# Side-chain changes in a minibinder against a Priestia cadherin-like protein

The target is a cadherin-like domain-containing protein from Priestia, and the sequence shown may be only part of it.

Target sequence: NANGTFSYQPNLNFNGSDQFTVLVSDGQGGTAVSTVTINVIPVNDPPITSNVSFIIAEDSTLINQIVAVDPDGNPLTFSLQTAPGNGVAVVNADGTFSYQPNLNFNGTDQFTVLVSDGQGGTAVSTVTVTITPVNDAPTVPNYTFSTQEDSPVVGAIVGTDVDGNPLSYQLQNRPTNGIAVVNANGTFSYQPNLNFNGTDQFTVLVSDGQGGTAISTVTIN

Starting binder, 63 residues: SDYIESILEIIEQEPGKYYVRLRIYKNGELVYSLESPRNLTLSHAIMFAEVAAEKYGIDFEPV

Backbone model:
């Protein structure tokens, strides 16, 4: 150009250096030649990854993988960047991972995965895990009591629930040869029928109020 | 029996700007969601969607 401007557009995917010559004229017969060297430095695009969300049940192990792509086609490696606060995450270099929530944890946890293209480009995937509660049924022992003919039995049924739910109790199957009363707090009484001597039993339903139940068999000799 | 439904989409935010969303349902309930960064070119969105599709065994043809 007469005013000395020029433009250069590298070929698609070209890297390296290129040269061209510019002839500069002063319009009076004077000319000069200038060599212009253009170095095309490759631009490394960082990897593209994603934020992900999983929903799993309490005490479940999550096994999955991070999706990522490098626009330049470089191989990618993966590593745990920020550990979860309420579980354990293991991230393998190939992007597969496992996550285990802490025992009985429910709620939301989060960890991050660093994705590297080996060329200084990085991206971060945020993994969010929502852990839904699983109600554990209560546990309760079976009981055996002895009494004499015509003598009542008084006692208590005590269940446990690993979730810590309050428990309620009720008579389920009544005894054949007596009358049983079971209170909501687990205390009970049993009165044998007149002149009965032998074995009787009744069952107590234990409930955690969340759909979990267990049965205690109470045997009276 | 369990059934799995996967929905993989390239979403146009505005002309020339795209992102990828993958949602996986197990028995009708969402169990996994993925969102790529916003403002991808169409070619980058297709690249990412194809990798996601391969990793989860999804038949995917860009629109």
């Amino acid at each position: 150009n007469a005013n000395g401007t020029f433009s250069y557009q590298p070929n698609l995917n070209f890297n390296g250096s290129d040269q061209f010559t510019v002839l500069v004229s002063d319009g009076q017969g004077g000319t000069a030649v200038s060599t212009v060297t253009i170095n095309v430095i490759p631009v490394n695009d960082p990897p593209i990854t994603s934020n992900v969300s999983f929903i799993i049940a309490e005490d479940s192990t999550l096994i999955n993988q991070i999706v990522a792509v490098d626009p330049d086609g470089n191989p990618l490696t993966f590593s745990l960047q920020t550990a979860p606060g309420n579980g354990v995450a293991v991230v393998n270099a190939d992007g597969t991972f496992s996550y285990q929530p802490n025992l009985n944890f429910n709620g939301t946890d989060q960890f991050t995965v660093l994705v590297s293209d080996g060329q200084g480009g990085t991206a971060v995937s945020t993994v969010t895990v929502t852990i839904t509660p699983v109600n554990d049924a209560p546990t309760v022992p079976n009981y055996t009591f002895s009494t004499q003919e015509d003598s009542p039995v008084v006692g208590a049924i005590v269940g446990t629930d690993v979730d810590g739910n309050p428990l309620s109790y009720q008579l389920q199957n009544r005894p054949t040869n007596g009358i049983a009363v079971v209170n909501a707090n687990g205390t009970f009484s049993y009165q044998p029928n007149l002149n009965f001597n032998g074995t009787d039993q009744f069952t107590v339903l234990v409930s955690d109020g969340q759909g979990g139940t267990a049965i205690s068999t109470v045997t009276i000799n | 029996s369990d059934y799995i439904e996967s929905i993989l989409e390239i979403i146009e935010q505005e002309p020339g700007k795209y992102y990828v969303r993958l949602r996986i349902y197990k028995n009708g309930e969402l169990v996994y969601s993925l969102e790529s960064p916003r403002n991808l070119t169409l070619s980058h969105a297709i690249m990412f969607a194809e990798v996601a599709a391969e990793k989860y065994g999804i038949d995917f043809e860009p629109v």

The target site comprises a strand from Asn51 to Ile55, the strand residues Asn64 and Gln65, and loops bearing Asp45 and the nonpolar Ile48, Val67, Val69 and Pro71. The binder pairs its third strand with the first of these segments and lays its helix across the loops.

All structures and outcomes here are computed, and none is measured. Each step is compared with the parent sequence, meaning the best design so far.

## 1. His44Arg

His44, in the binder's helix, rests against target Ile48 and Pro71. With arginine here, predicted affinity is retained, and the parent sequence stands. Arg44 keeps both contacts and adds a salt bridge to target Asp45, whose benefit may be offset by the cost of desolvating the charges.

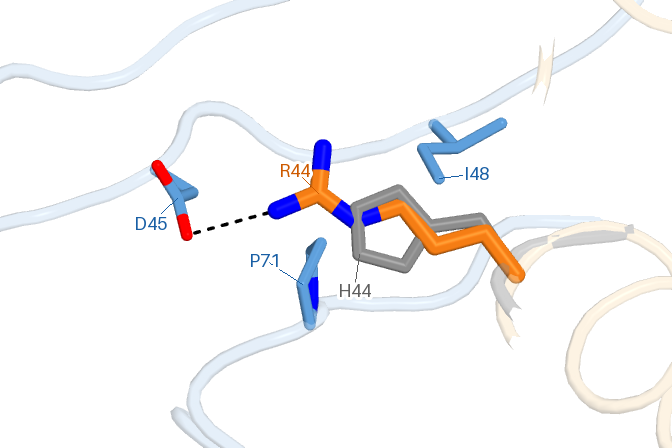
His44Arg beside target Asp45, Ile48 and Pro71, with the old side chain gray, the new one orange and target residues blue. Dashes in these pictures mark polar contacts in a single prediction; a bond that most other predictions lack is treated as absent in the text.

## 2. Val31Ile

Binder Val31, in the third strand, makes a backbone hydrogen bond with target Ile55. The mutation is predicted to be affinity-neutral and is not kept. Isoleucine preserves the bond, which does not involve the side chain.

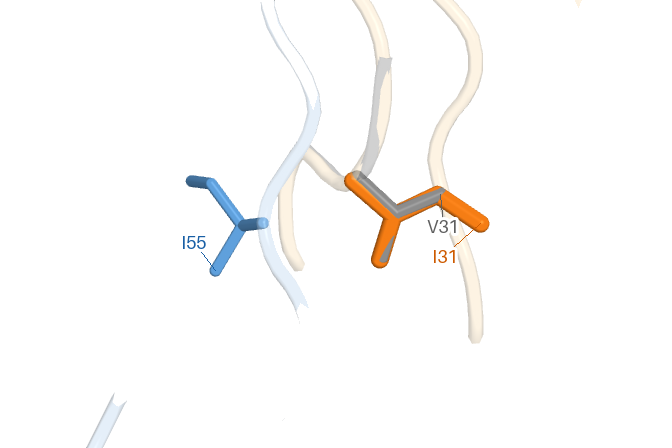
Val31Ile beside target Ile55.

## 3. Leu34Trp/Met47Phe

Binder Leu34, in the third strand, touches target Ser50, Val52 and Val67, while Met47 in the helix covers target Val69 and Pro71. Should both mutations be made, recognition is expected to deteriorate sharply, so they are dropped. No reliable binding geometry emerges. The aromatic rings may crowd the interface, but neither can be singled out.

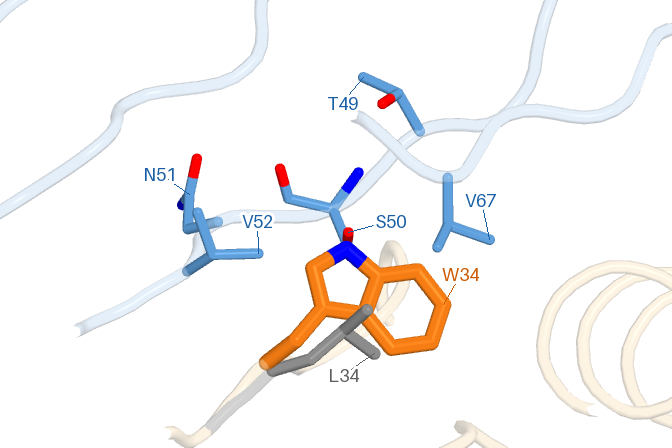
Leu34Trp laid onto the parent's pose, with target Thr49, Ser50, Asn51, Val52 and Val67.

## 4. Tyr56Ser

Tyr56, in the binder's helix, lies against target Asn64 and hydrogen-bonds to it and to the backbone of Gln65. Predicted affinity is greatly diminished, and tyrosine stays. Serine makes no lasting contact, and binder Tyr32 also loses touch with target Val52. Serine has a hydroxyl too, but probably lacks the reach and packing surface that the ring provides.

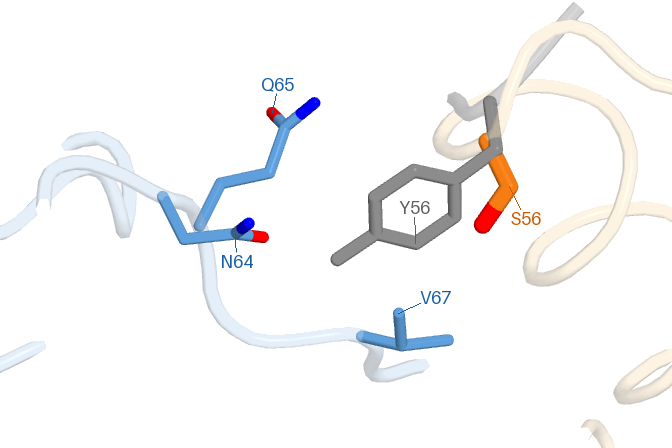
Tyr56Ser beside target Asn64, Gln65 and Val67.

## 5. Tyr32Asp/Lys55His

Binder Tyr32, in the third strand, sits on target Val52 and Phe54. Lys55 in the helix touches target Gln65 and Val67, and its backbone hydrogen-bonds to Gln65. The pair is computed to be strongly affinity-reducing and is discarded. The binder can no longer be placed with confidence. A carboxylate against nonpolar residues is a plausible cause, although the histidine may contribute.

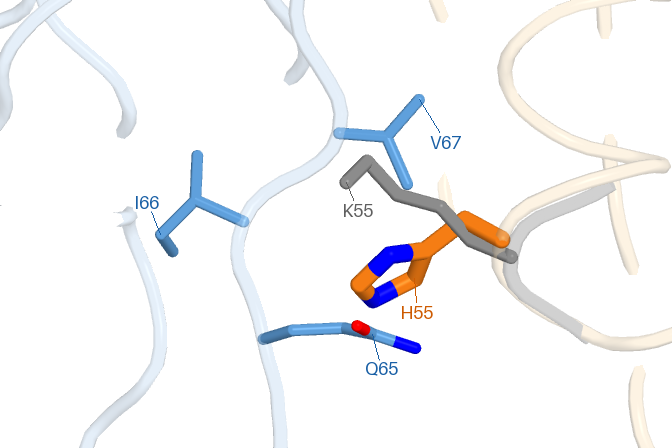
Lys55His laid onto the parent's pose, with target Gln65, Ile66 and Val67.

## 6. Glu9Arg/His44Arg

Binder Glu9, in the first strand, has no persistent target contact, while His44 meets target Ile48 and Pro71. Should both become arginine, recognition is predicted to improve, and this variant becomes the parent sequence.

Arg44 again keeps the packing and pairs with target Asp45, whereas Arg9 finds no steady partner on the target. Since His44Arg alone is neutral, the gain appears to need Glu9Arg, by itself or in combination. The contacts do not explain this, though long-range attraction to the acidic target is one possibility.

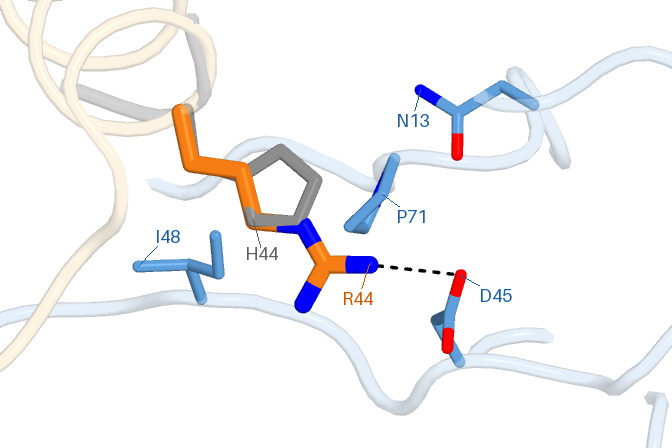
His44Arg beside target Asn13, Asp45, Ile48 and Pro71.

## 7. Ala52Trp

Ala52, in the binder's helix, only grazes target Val67. Predicted affinity falls far below that of the parent sequence, so alanine stays. The variant has no dependable placement on the target, suggesting that an indole ring is too large for the space.

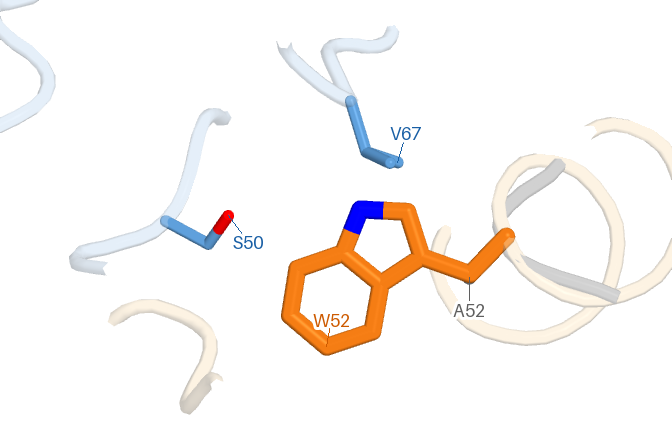
Ala52Trp laid onto the parent's pose, with target Ser50 and Val67.

## 8. Tyr32Met

Binder Tyr32 contacts Val52 and Phe54 on the paired target strand. The mutation is predicted to be affinity-enhancing and joins both arginines in the parent sequence. Methionine touches the same residues, so the contacts alone do not account for the gain. Its flexible, nonpolar chain may fit this patch more closely, and a preference for nonpolar groups would agree with the poor showing of the aspartate-containing variant.

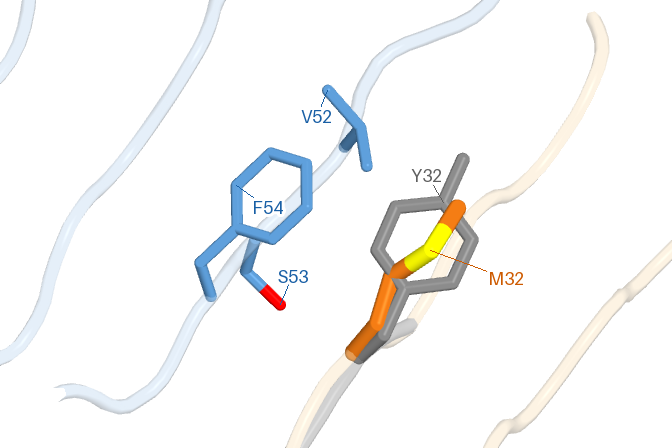
Tyr32Met beside target Val52, Ser53 and Phe54.

## 9. Ser33Leu/Lys55Val

Binder Ser33 pairs backbone to backbone with target Ser53, and binder Lys55 engages target Gln65 and Val67. With both mutations made, recognition is expected to continue unaltered, and neither is kept. Leu33 maintains the strand pairing. Val55 loses the hydrogen bond to Gln65 but still touches both residues, which suggests that this bond is dispensable.

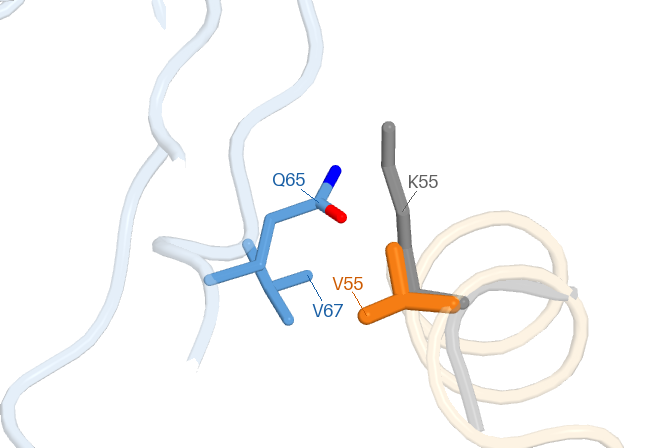
Lys55Val beside target Gln65 and Val67.

## 10. Val51Ala/Ala52Val

In the binder's helix, Val51 leans on target Val69 and Ala52 brushes target Val67. Modelled affinity is retained, leaving the parent sequence in place. Binder Ala51 only skims target Val67 and Val69, while the new valine settles against Val67. Elsewhere, binder Met32, Leu34 and Pro37 lose contact with target Val52, Val67 and Ile48, respectively. Packing seems to be redistributed without net benefit.

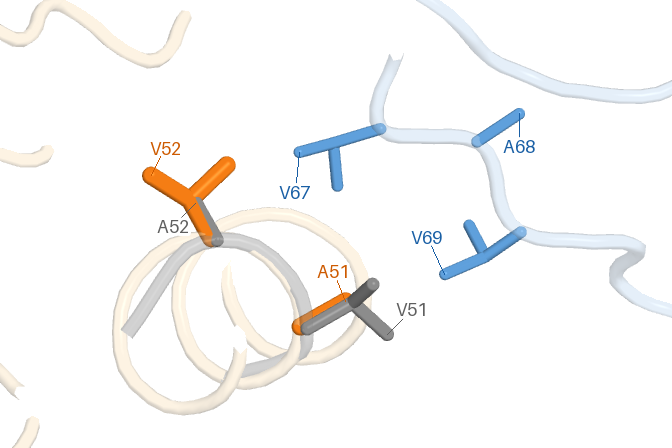
Val51Ala/Ala52Val beside target Val67, Ala68 and Val69.

## 11. Met47Lys

Binder Met47 reaches from the helix to target Val69 and Pro71. The mutation is computed to be affinity-neutral and is not adopted. Lysine keeps the Val69 contact and gives up Pro71, its methylene groups probably standing in for much of the methionine.

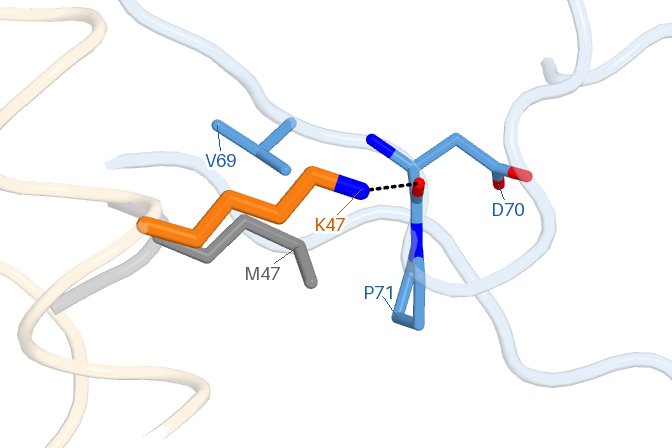
Met47Lys beside target Val69, Asp70 and Pro71.

## 12. Phe48Trp

Phe48, in the binder's helix, nestles among target Ile48, Thr49, Ser50, Val67 and Val69. Should it become tryptophan, recognition is predicted to deteriorate, so phenylalanine stays.

Trp48 keeps most of the packing and hydrogen-bonds to the backbone of target Thr49. Binder Pro37 also reaches Thr49, but binder Met47 loses target Pro71. The larger ring may disturb its neighbors at a cost the new bond cannot repay.

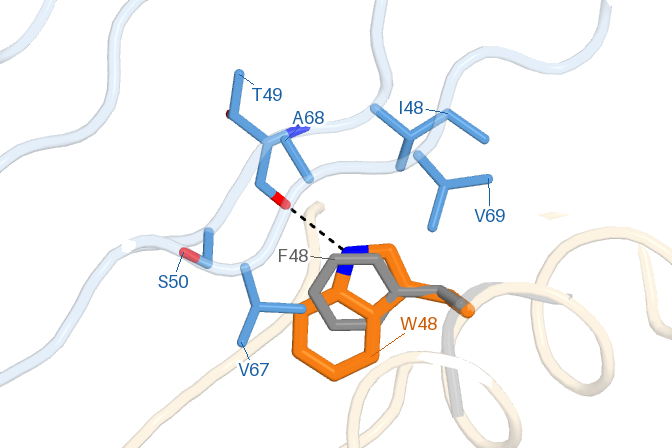
Phe48Trp among target Ile48, Thr49, Ser50, Val67, Ala68 and Val69.

## 13. Ala52Val

Binder Ala52, in marginal contact with target Val67, now changes to valine alone. Predicted affinity stays level with the parent sequence, which is kept. The new valine and binder Val51 both meet target Val67, but binder Met32, Leu34 and Pro37 lose the same contacts as in step 10. A small increase in bulk seems to be absorbed by a shift in packing, whereas tryptophan's is not.

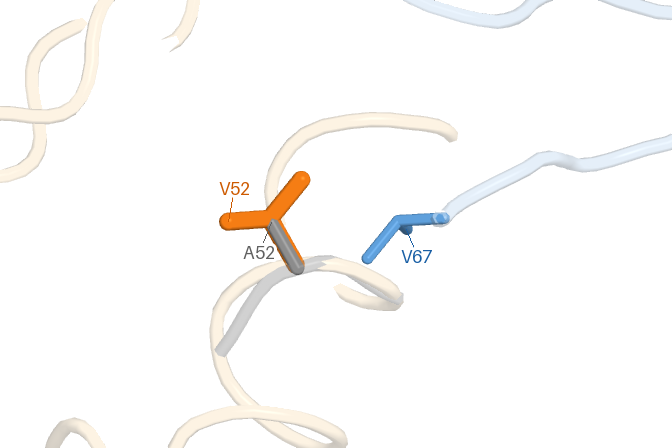
Ala52Val beside target Val67.

## 14. Ile24Arg/Lys55Val

Binder Ile24, in the second strand, has no regular contact with the target, while Lys55 lies along target Gln65 and Val67. The pair is modelled as affinity-neutral and is set aside. Arg24 gains no stable contact, and Val55 again packs without the hydrogen bond. Net charge is unchanged, so this step says little about the attraction proposed in step 6.

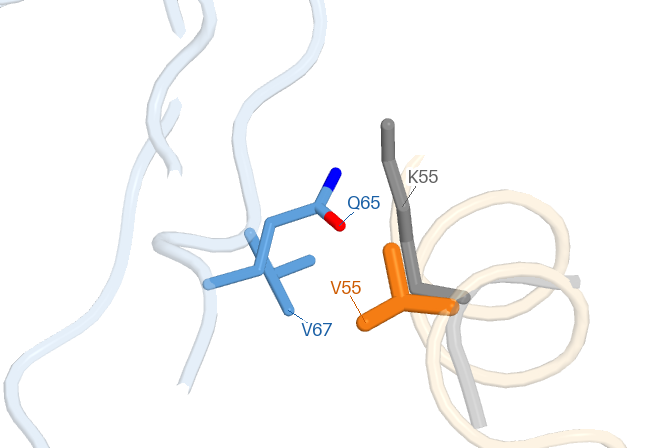
Lys55Val beside target Gln65 and Val67.

## 15. Lys55Val/Asp59Pro

Binder Lys55 contacts target Gln65 and Val67, whereas Asp59, in a binder loop, has no consistent target partner. Should both be replaced, expected recognition remains about the same, and the parent sequence stands. Val55 packs as before, Pro59 stays unengaged, and binder Val51 and Ala52 gain packing against target Val67. These additions apparently count for little or are offset.

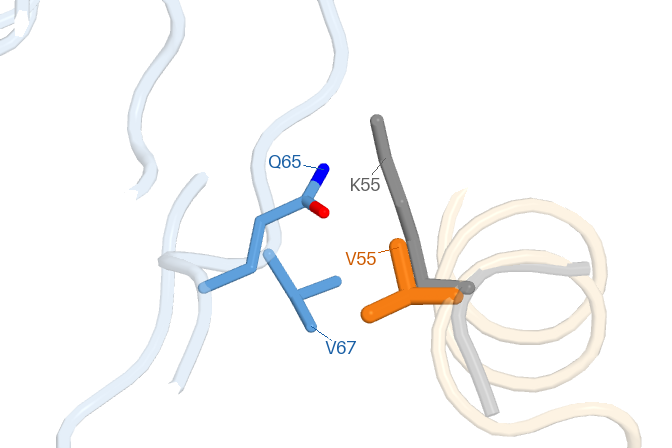
Lys55Val with target Gln65 and Val67.

## 16. Ser33Leu

Binder Ser33 shares a backbone hydrogen bond with target Ser53. Computed affinity is retained, and the mutation is not carried forward. Leucine keeps the bond and adds no packing, so this position, like binder position 31, seems to work through its main chain.

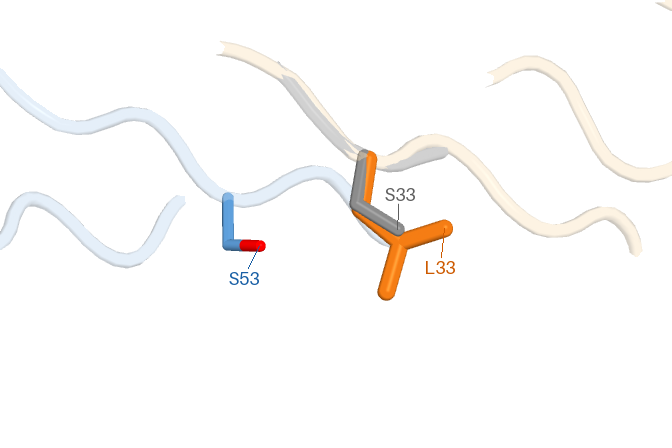
Ser33Leu beside target Ser53.

## 17. Val51Ala

Binder Val51 rests on target Val69. The mutation is predicted to be affinity-neutral and is left out. Alanine makes only glancing contact with target Val67 and Val69, while binder Ala52 now presses on Val67, perhaps compensating.

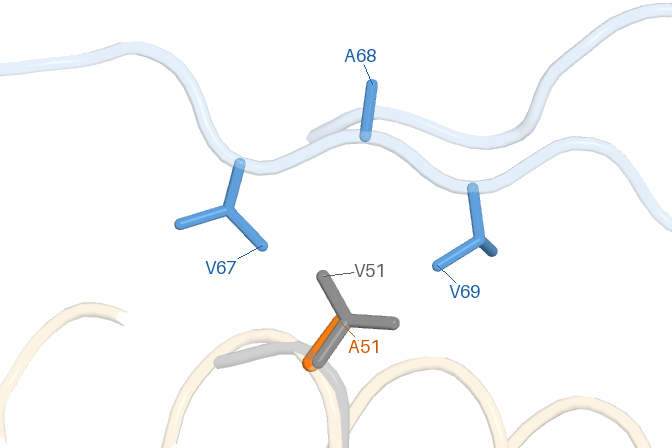
Val51Ala beside target Val67, Ala68 and Val69.

## The final design and what the target favors

The best design is that of step 8, Glu9Arg/Tyr32Met/His44Arg. It is predicted to bind far better than the starting design, with a confidently modelled interface.

Final sequence: SDYIESILRIIEQEPGKYYVRLRIYKNGELVMSLESPRNLTLSRAIMFAEVAAEKYGIDFEPV

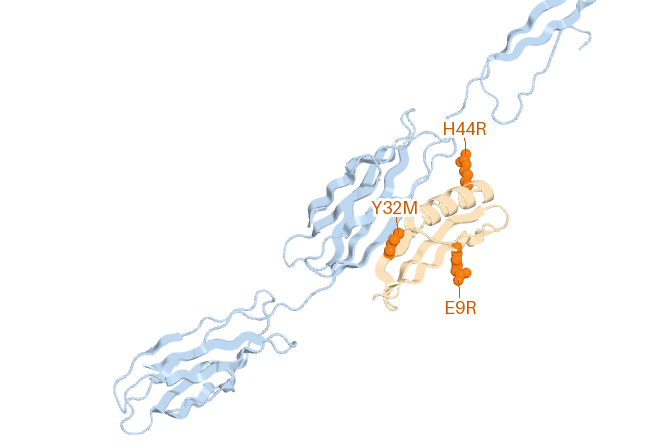
The final complex, with the target pale blue, the binder pale orange and the side chains that differ from the start as orange spheres.

The predictions favor a binder strand whose positions 31, 33 and 35 pair through the backbone with target Ile55, Ser53 and Asn51. Between them belong nonpolar side chains: methionine in preference to tyrosine at 32, against target Val52 and Phe54, and leucine at 34.

On the binder's helix, they favor phenylalanine at 48 among the target's nonpolar loop residues, and tyrosine at 56 to reach target Asn64 and Gln65. Arg44 pairs with target Asp45, but a predicted gain appears only when binder Arg9 accompanies it. Binder positions 47, 51 and 55 are more permissive, accepting lysine, alanine and valine respectively, and 52 takes alanine or valine.

The predictions argue against tryptophan at binder position 48 or 52, serine at 56, and the pairs Leu34Trp/Met47Phe and Tyr32Asp/Lys55His. On this surface they favor side chains that fit the existing packing, and an extra contact or hydrogen bond is not by itself a gain.